Side-chain substitutions in a nanobody designed against a DUF1428 domain-containing protein

The target is a DUF1428 domain-containing protein with the sequence: MAAYIDGFVIAVPKKNVETYRKIAKVASKVWMDAGALQYIEAVGDDLATNHGTPFTKLARTKPTETVVFSYVVYKSRAHRDRVNAKVMKDKRMLKLMEAPMPFDGKRMSMGGFKIIVKA

The starting binder is a nanobody (VHH) with the sequence: QVQLVESGGGMVQPGGSLRLSCAASGFTSSDDYVSWVRRAPGKGPEWVSTIYGRTGDISYADSVKGRFTISRDNAKNTLYLQMNSLKPEDTALYYCARFPPYFLFGAGAHWGQGTQVTVSS

Predicted structure:
Amino acid sequence: MAAYIDGFVIAVPKKNVETYRKIAKVASKVWMDAGALQYIEAVGDDLATNHGTPFTKLARTKPTETVVFSYVVYKSRAHRDRVNAKVMKDKRMLKLMEAPMPFDGKRMSMGGFKIIVKA
Amino acid sequence: QVQLVESGGGMVQPGGSLRLSCAASGFTSSDDYVSWVRRAPGKGPEWVSTIYGRTGDISYADSVKGRFTISRDNAKNTLYLQMNSLKPEDTALYYCARFPPYFLFGAGAHWGQGTQVTVSS
Repeated sequence: MAAYIDGFVIAVPKKNVETYRKIAKVASKVWMDAGALQYIEAVGDDLATNHGTPFTKLARTKPTETVVFSYVVYKSRAHRDRVNAKVMKDKRMLKLMEAPMPFDGKRMSMGGFKIIVKA
Repeated sequence: QVQLVESGGGMVQPGGSLRLSCAASGFTSSDDYVSWVRRAPGKGPEWVSTIYGRTGDISYADSVKGRFTISRDNAKNTLYLQMNSLKPEDTALYYCARFPPYFLFGAGAHWGQGTQVTVSS
């Protein structure tokens, strides 16, 4: 059963969203082949709000950028570690990493989360 | 930000030895995975070895087991690769890389520019 997520909030230039999607498609196969339970990449659609901190502020987007919200689901933290060890060795992933990323990685937020509620 | 600089490459005969170094500057985390990856002429990248986080667990590619030894000096923030019994097929540009335990694509990873190893008669 799923108990753990790695999550990512990314400021992506709007002009680079298609490039991002192509990269993510390859990466999704690598993670799923390595044993991840789920891999999701979602691009911002309805992000304007005055009822809290908008994702655009959280991600520090420029006017030319949008937000991508990504997560990978695992059985446990230990399972995440095993999956990611396989991913970092995968030739498809190593090849993908040789190209510049279509976003500023320094502004990416990332971390691991324990699932506390699942419906 | 983190910069990684590899050194110690060079030209050696088959059977020789080299020791590669990868010095990190900037912020580093003891939980990072630190790796050596190589790229041979005309070939894609090949993973060589990793030290996993603070535990120090170590893994090697089958092609280098028994010949290569990865190590780390945390005080100097430096990763090493001792390469013994070198073969012509070890000829490659060797990169070091640091990954957090949670990464996406190449984002969150830091790479050096590489150091060339050439094994030839």

The site combines target helices rich in nonpolar residues (I23, W31, V87, M88, M93, L94, M97) with strands that mix nonpolar and polar ones (D6, F8, Y39, E41, M110). The nanobody's CDR3 loop reaches both. CDR1 and CDR2 meet the helix bearing target D81 and K89, while the framework covers target L94 and forms a salt bridge with E98. Residues are numbered sequentially along each chain, not by an antibody scheme. All structures and binding outcomes described here are computed predictions, not measurements. Each mutant is compared with the working design, the best sequence up to that point.

The first mutant carries L104Y in CDR3, and its predicted affinity falls. Leucine rests against target F8 and Y39. Tyrosine keeps F8, reaches target I10, W31 and M108, and hydrogen-bonds to Y39 and E41, while binder F103 loses contact with target N84. The large ring may gain its contacts at the cost of displacing the loop, and leucine is kept.

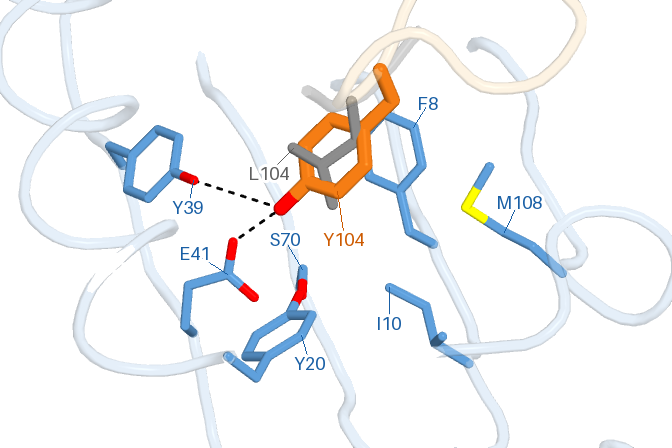
L104Y beside target F8, Y39, E41 and M108, with the old side chain in gray, the new one in orange and target residues in blue. Only one of the repeated predictions is pictured each time, with dashes for its possible hydrogen bonds; the description keeps to bonds found in a majority of the models.

P101Q, also in CDR3, leaves predicted affinity about the same. The backbone hydrogen bond to target N84 survives, and glutamine adds bonds to target R77 and R80. These may do little more than replace bonds to water. The working design retains proline.

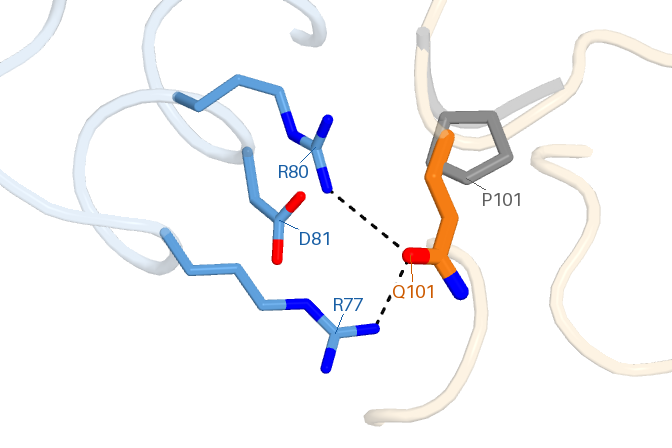
P101Q with target R77, R80 and D81.

The CDR3 mutant F105V is predicted to bind about as well as the working design. Phenylalanine spreads across target Y20, I23, A24, A27, M101 and F103, whereas valine meets I23, M93 and M101. Binder Y102 also gains contact with target R80. The ring's broad coverage appears dispensable, but the substitution is not adopted.

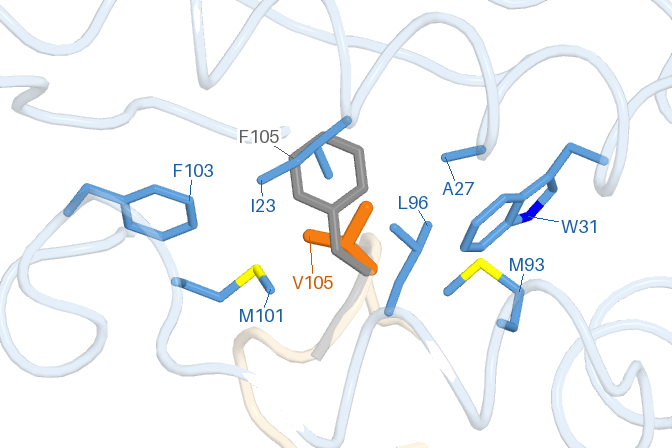
F105V among target I23, A27, M93 and M101.

With F103L in the binder's CDR3, predicted affinity falls. Phenylalanine lies among target W31, N84, V87, M88 and M97, and leucine reaches only W31. Nearby, binder L104 exchanges target Y39 for I10. The smaller side chain probably leaves this largely nonpolar space between helices underfilled, so phenylalanine stays.

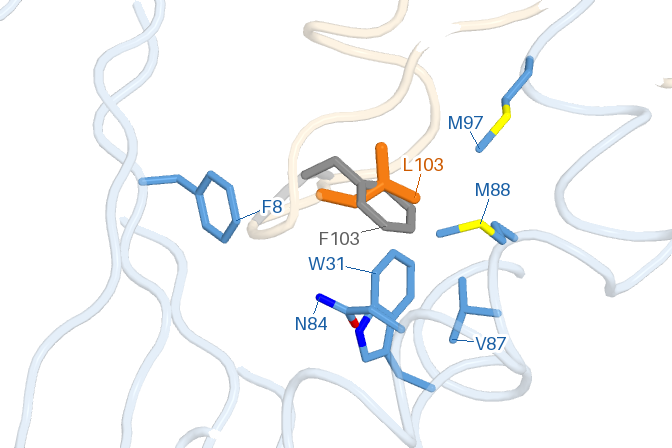
F103L with target W31, N84, V87, M88 and M97.

F105I is level with the working design by the score. Isoleucine holds target Y20, I23, A24 and M101 but gives up target A27 and F103, and binder Y102 again picks up target R80. As with valine, an aliphatic group seems an adequate replacement for the ring. The working design is unchanged.

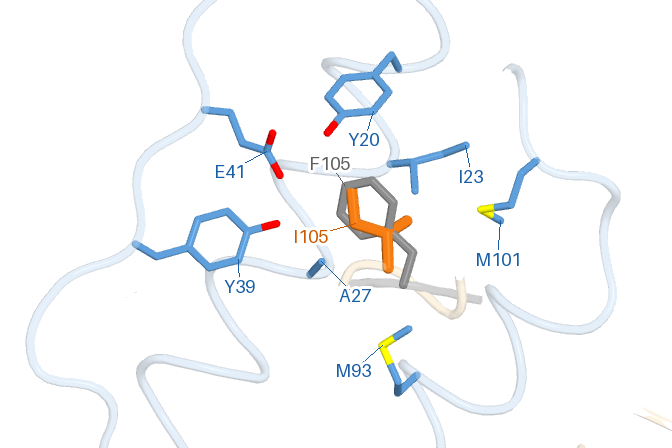
F105I beside target Y20, I23, A27 and M101.

Y102F removes a hydroxyl from CDR3 and has no appreciable effect on predicted affinity. Either ring lies against target D6, M110 and G111 on the strands, suggesting that the hydroxyl contributes little. The substitution is not carried forward.

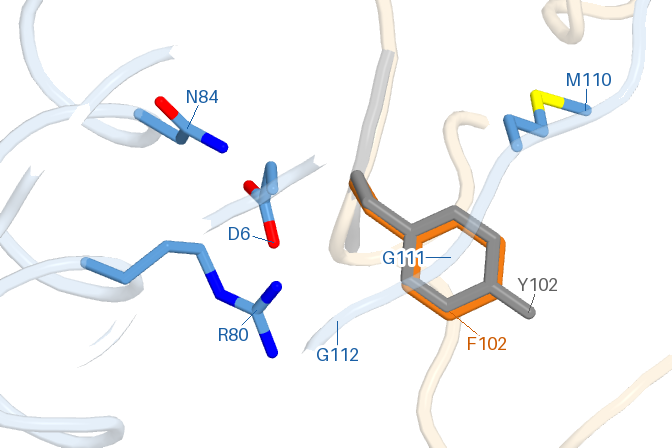
Y102F with target D6, M110 and G111.

In CDR2, S59W leaves predicted binding much as it was. Serine's hydrogen bond to target K89 gives way to tryptophan contact with target A85, which binder Y52 no longer touches. Binder R54 also comes close to the like charge of target R80. Gains and losses may cancel, and the starting sequence remains the working design.

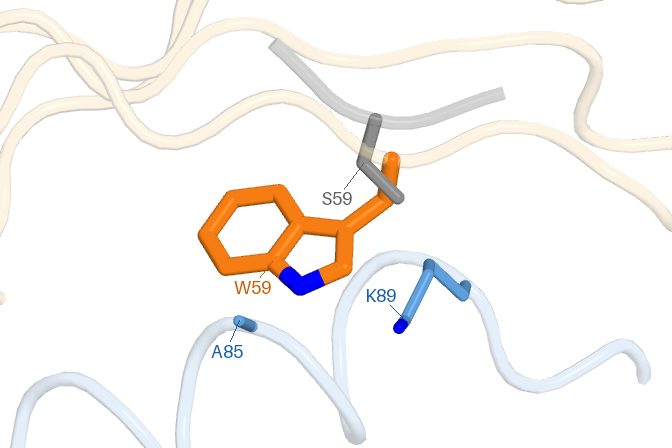
S59W with target A85 and K89.

The double mutant Y102L, L104H is predicted to bind better and becomes the working design. L102 keeps tyrosine's contacts with target D6, M110 and G111 and adds F8. H104 retains target F8, trades Y39 for M108, and hydrogen-bonds to target Y20 and E41. A compact polar ring plausibly suits a spot where polar groups lie among nonpolar ones, without demanding the room that tyrosine needs. This mutant alone cannot apportion the gain between its substitutions.

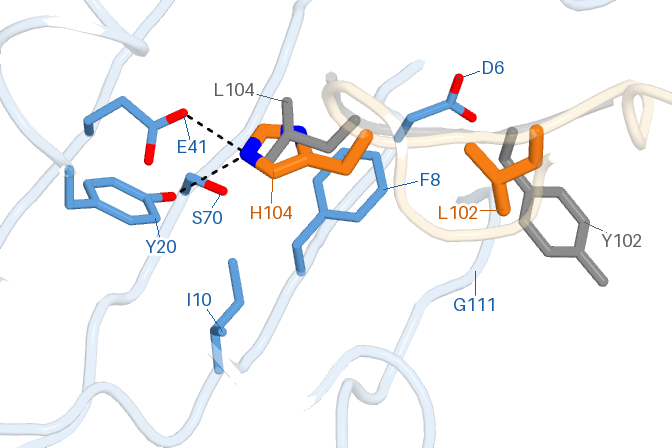
Y102L and L104H with target D6, F8, Y20, E41 and G111.

On this background, P101S makes little difference to predicted affinity. Proline's backbone hydrogen bond to target N84 dwindles to a glancing contact with serine. Together with the glutamine result, this suggests that the proline ring is not essential, although it stays in the working design.

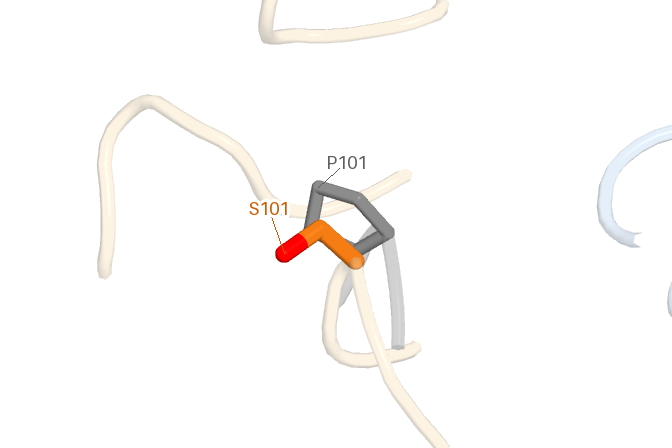
P101S, with no target residue near enough to be drawn.

The mutant H104V is inferior by the score. Valine still touches target F8 and M108, but its side chain cannot hydrogen-bond to Y20 or E41, and binder F103 loses target N84. The result points to a contribution from histidine's polar contacts, and H104 is retained.

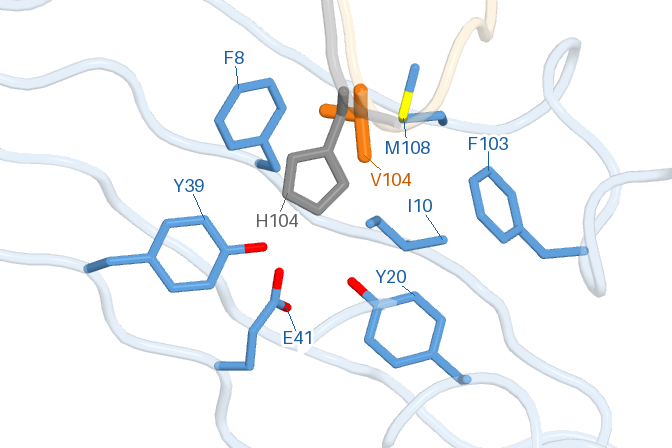
H104V among target F8, Y20, E41 and M108.

With F105L, predicted affinity rises, and the substitution joins the working design. Leucine keeps target Y20, I23 and F103 while releasing A24, A27 and M101, and binder H104 gains contact with target Y39. A smaller neighbor may let the histidine settle more closely. Valine and isoleucine bring no such gain, but they branch nearer the backbone and were tried alongside Y102 and L104, so either shape or context could explain the difference.

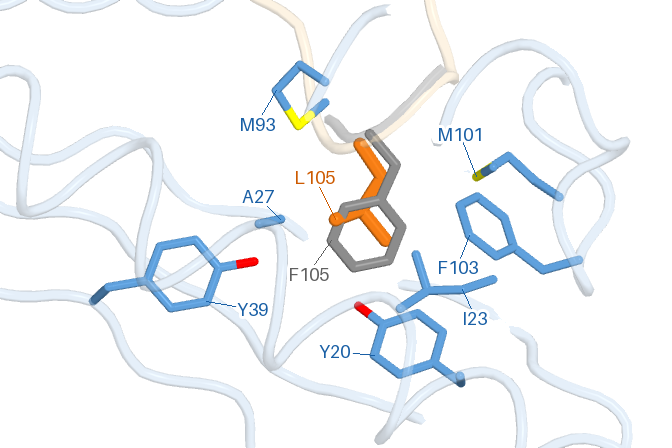
F105L with target Y20, I23, Y39 and F103.

Combining L102F with F103A in the binder makes predicted affinity fall sharply. F102 keeps target M110 and gains R80, but leaves D6, F8 and G111. A103 touches only target M88, abandoning W31, N84, V87 and M97. Emptying the space at binder position 103 is a likely cause, given F103L, though the effect of L102F is not isolated. Neither substitution is kept.

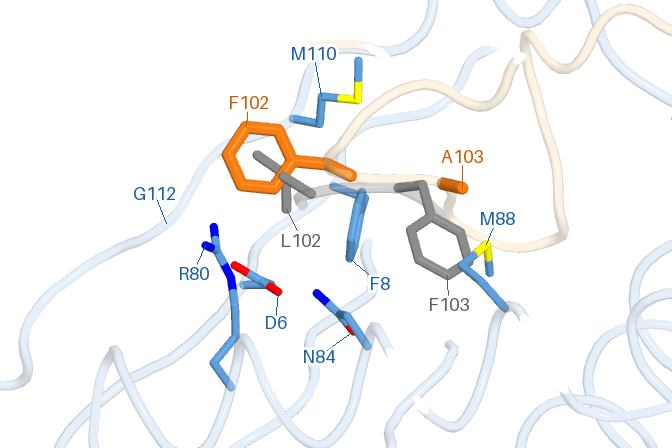
L102F and F103A with target D6, F8, R80, M88 and M110.

H104L restores the original residue, and the mutant is predicted to bind worse. In the current working design, histidine contacts target F8, Y39 and M108 and hydrogen-bonds to E41. Leucine meets F8, W31 and Y39 without that bond. Binder F103 also loses target M97, and binder R54 approaches the positively charged target R80. Because L102 is present in both designs, the comparison supports a benefit from histidine itself, which stays.

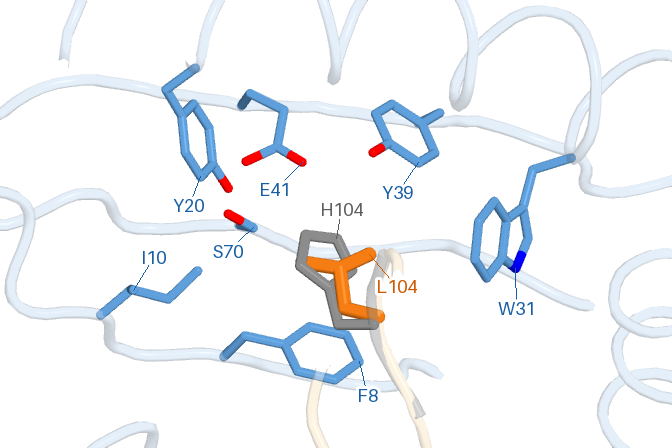
H104L beside target F8, W31, Y39 and E41.

The binder substitution F103W is superior by the score and is carried forward. Tryptophan preserves contact with target W31, V87, M88 and M97, and exchanges the polar N84 for M93. Elsewhere, binder T50 gains target M88, while binder L105 loses target I23 and binder W111 loses target M97. The larger ring probably fills this methionine-rich space more completely, consistent with the losses in mutants bearing leucine or alanine here.

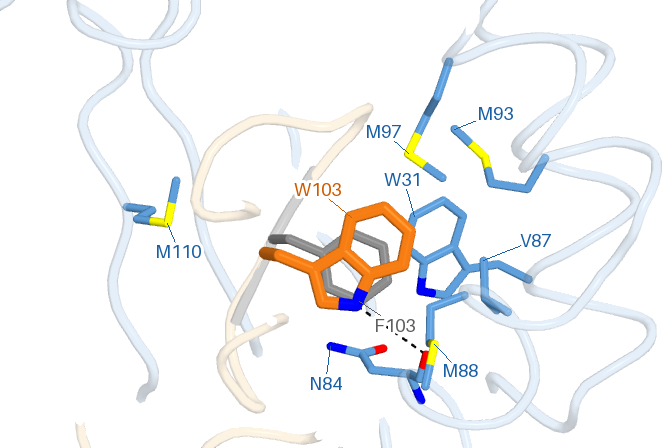
F103W among target W31, V87, M88, M93 and M97.

G106Y, further along CDR3, is predicted to bind far worse. Glycine only grazes target M97, whereas tyrosine contacts target M93, L96, M97, A99, P100 and M101 and hydrogen-bonds to the backbone of A99 and P100. Binder H104, A107 and W111 gain target S70, F103 and M97, respectively. Against this, binder W103 loses target M97, binder P45 loses target E98, and the backbone bond from binder P101 to target N84 disappears. The added bulk may distort an interface that depends on glycine's small size or flexibility. Glycine is retained.

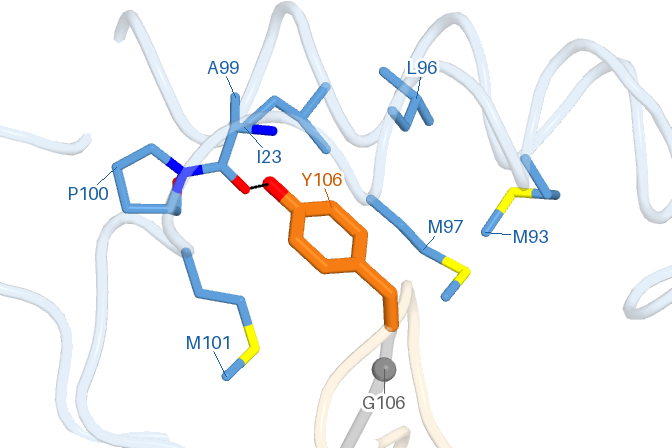
G106Y with target M93, L96, M97, A99, P100 and M101.

The mutant pairing R54Q in CDR2 with G106L in CDR3 is far inferior by the score. In the working design, binder R54 forms a salt bridge with target D81 while lying near the like charge of R77, and binder G106 skims target M97. The mutant cannot be placed reliably on the target, so no new contacts are available to explain the loss. Bulk at position 106 would fit the tyrosine result, but removing the salt bridge could also matter. Both substitutions are discarded.

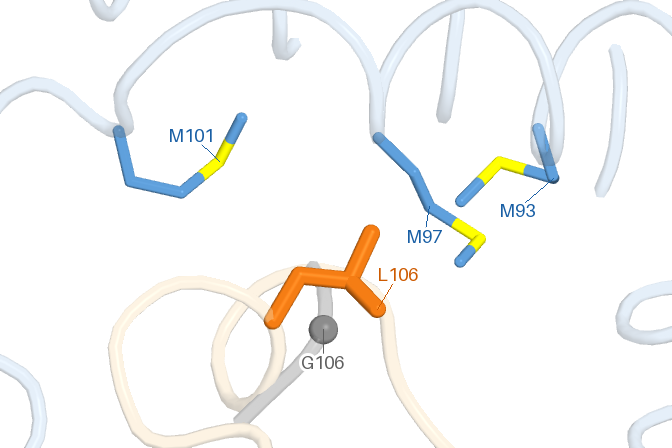
G106L with target M93, M97 and M101.

The reversion L105F causes predicted affinity to fall steeply. Leucine now touches target Y20 and F103. Phenylalanine keeps these and recovers I23, A24, A27 and M101, while binder A107 loses target G105. The contacts alone do not explain so large a fall. One possibility is that a loop carrying W103 and H104 has too little room for another ring. Leucine stays.

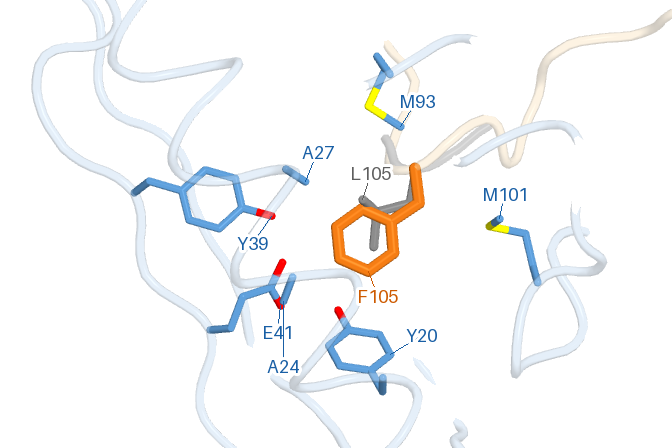
L105F beside target Y20, A24, A27 and M101.

The best design overall carries Y102L, F103W, L104H and F105L, all in CDR3. It is predicted to bind far better than the starting nanobody, and its interface is modelled with confidence. Its sequence is: QVQLVESGGGMVQPGGSLRLSCAASGFTSSDDYVSWVRRAPGKGPEWVSTIYGRTGDISYADSVKGRFTISRDNAKNTLYLQMNSLKPEDTALYYCARFPPLWHLGAGAHWGQGTQVTVSS

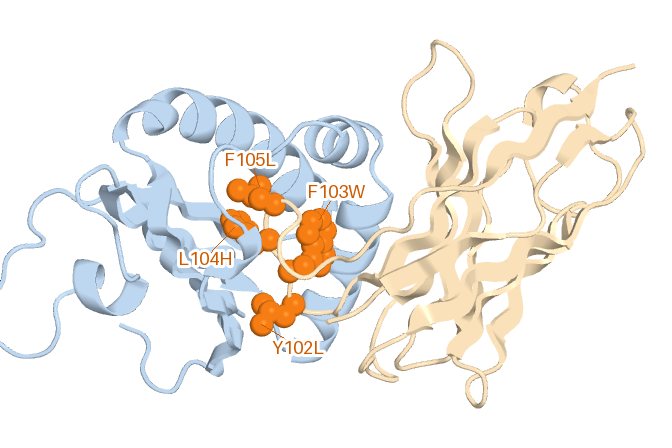
The whole final complex, with the target in pale blue, the binder in pale orange and side chains that differ from the start as orange spheres.

For this target, the predictions favor an interface centered on binder positions 102 to 105. Position 103 does best with a large aromatic side chain, tryptophan, among target W31, V87, M88, M93 and M97. Position 104 favors histidine, a compact ring that lies against target F8 and Y39 while hydrogen-bonding to E41. Leucine suits position 105, beside target Y20 and F103. It also fits position 102, over target F8 and M110, although its separate benefit there is untested. Around this center, binder Y33, Y52 and F99 contact the target helices, the framework covers target L94, and binder R39 and R54 pair with target E98 and D81, respectively. None of these supporting residues is tested alone.

The predictions are indifferent to the substitutions tried at binder positions 59 and 101. They argue against shrinking position 103, placing an aliphatic residue or tyrosine at 104, returning phenylalanine to 105 in the finished loop, and replacing G106 with a bulky side chain. Added contacts alone are a poor guide here, since the favored side chains appear to be those that match the local chemistry of the target while leaving room for their neighbors.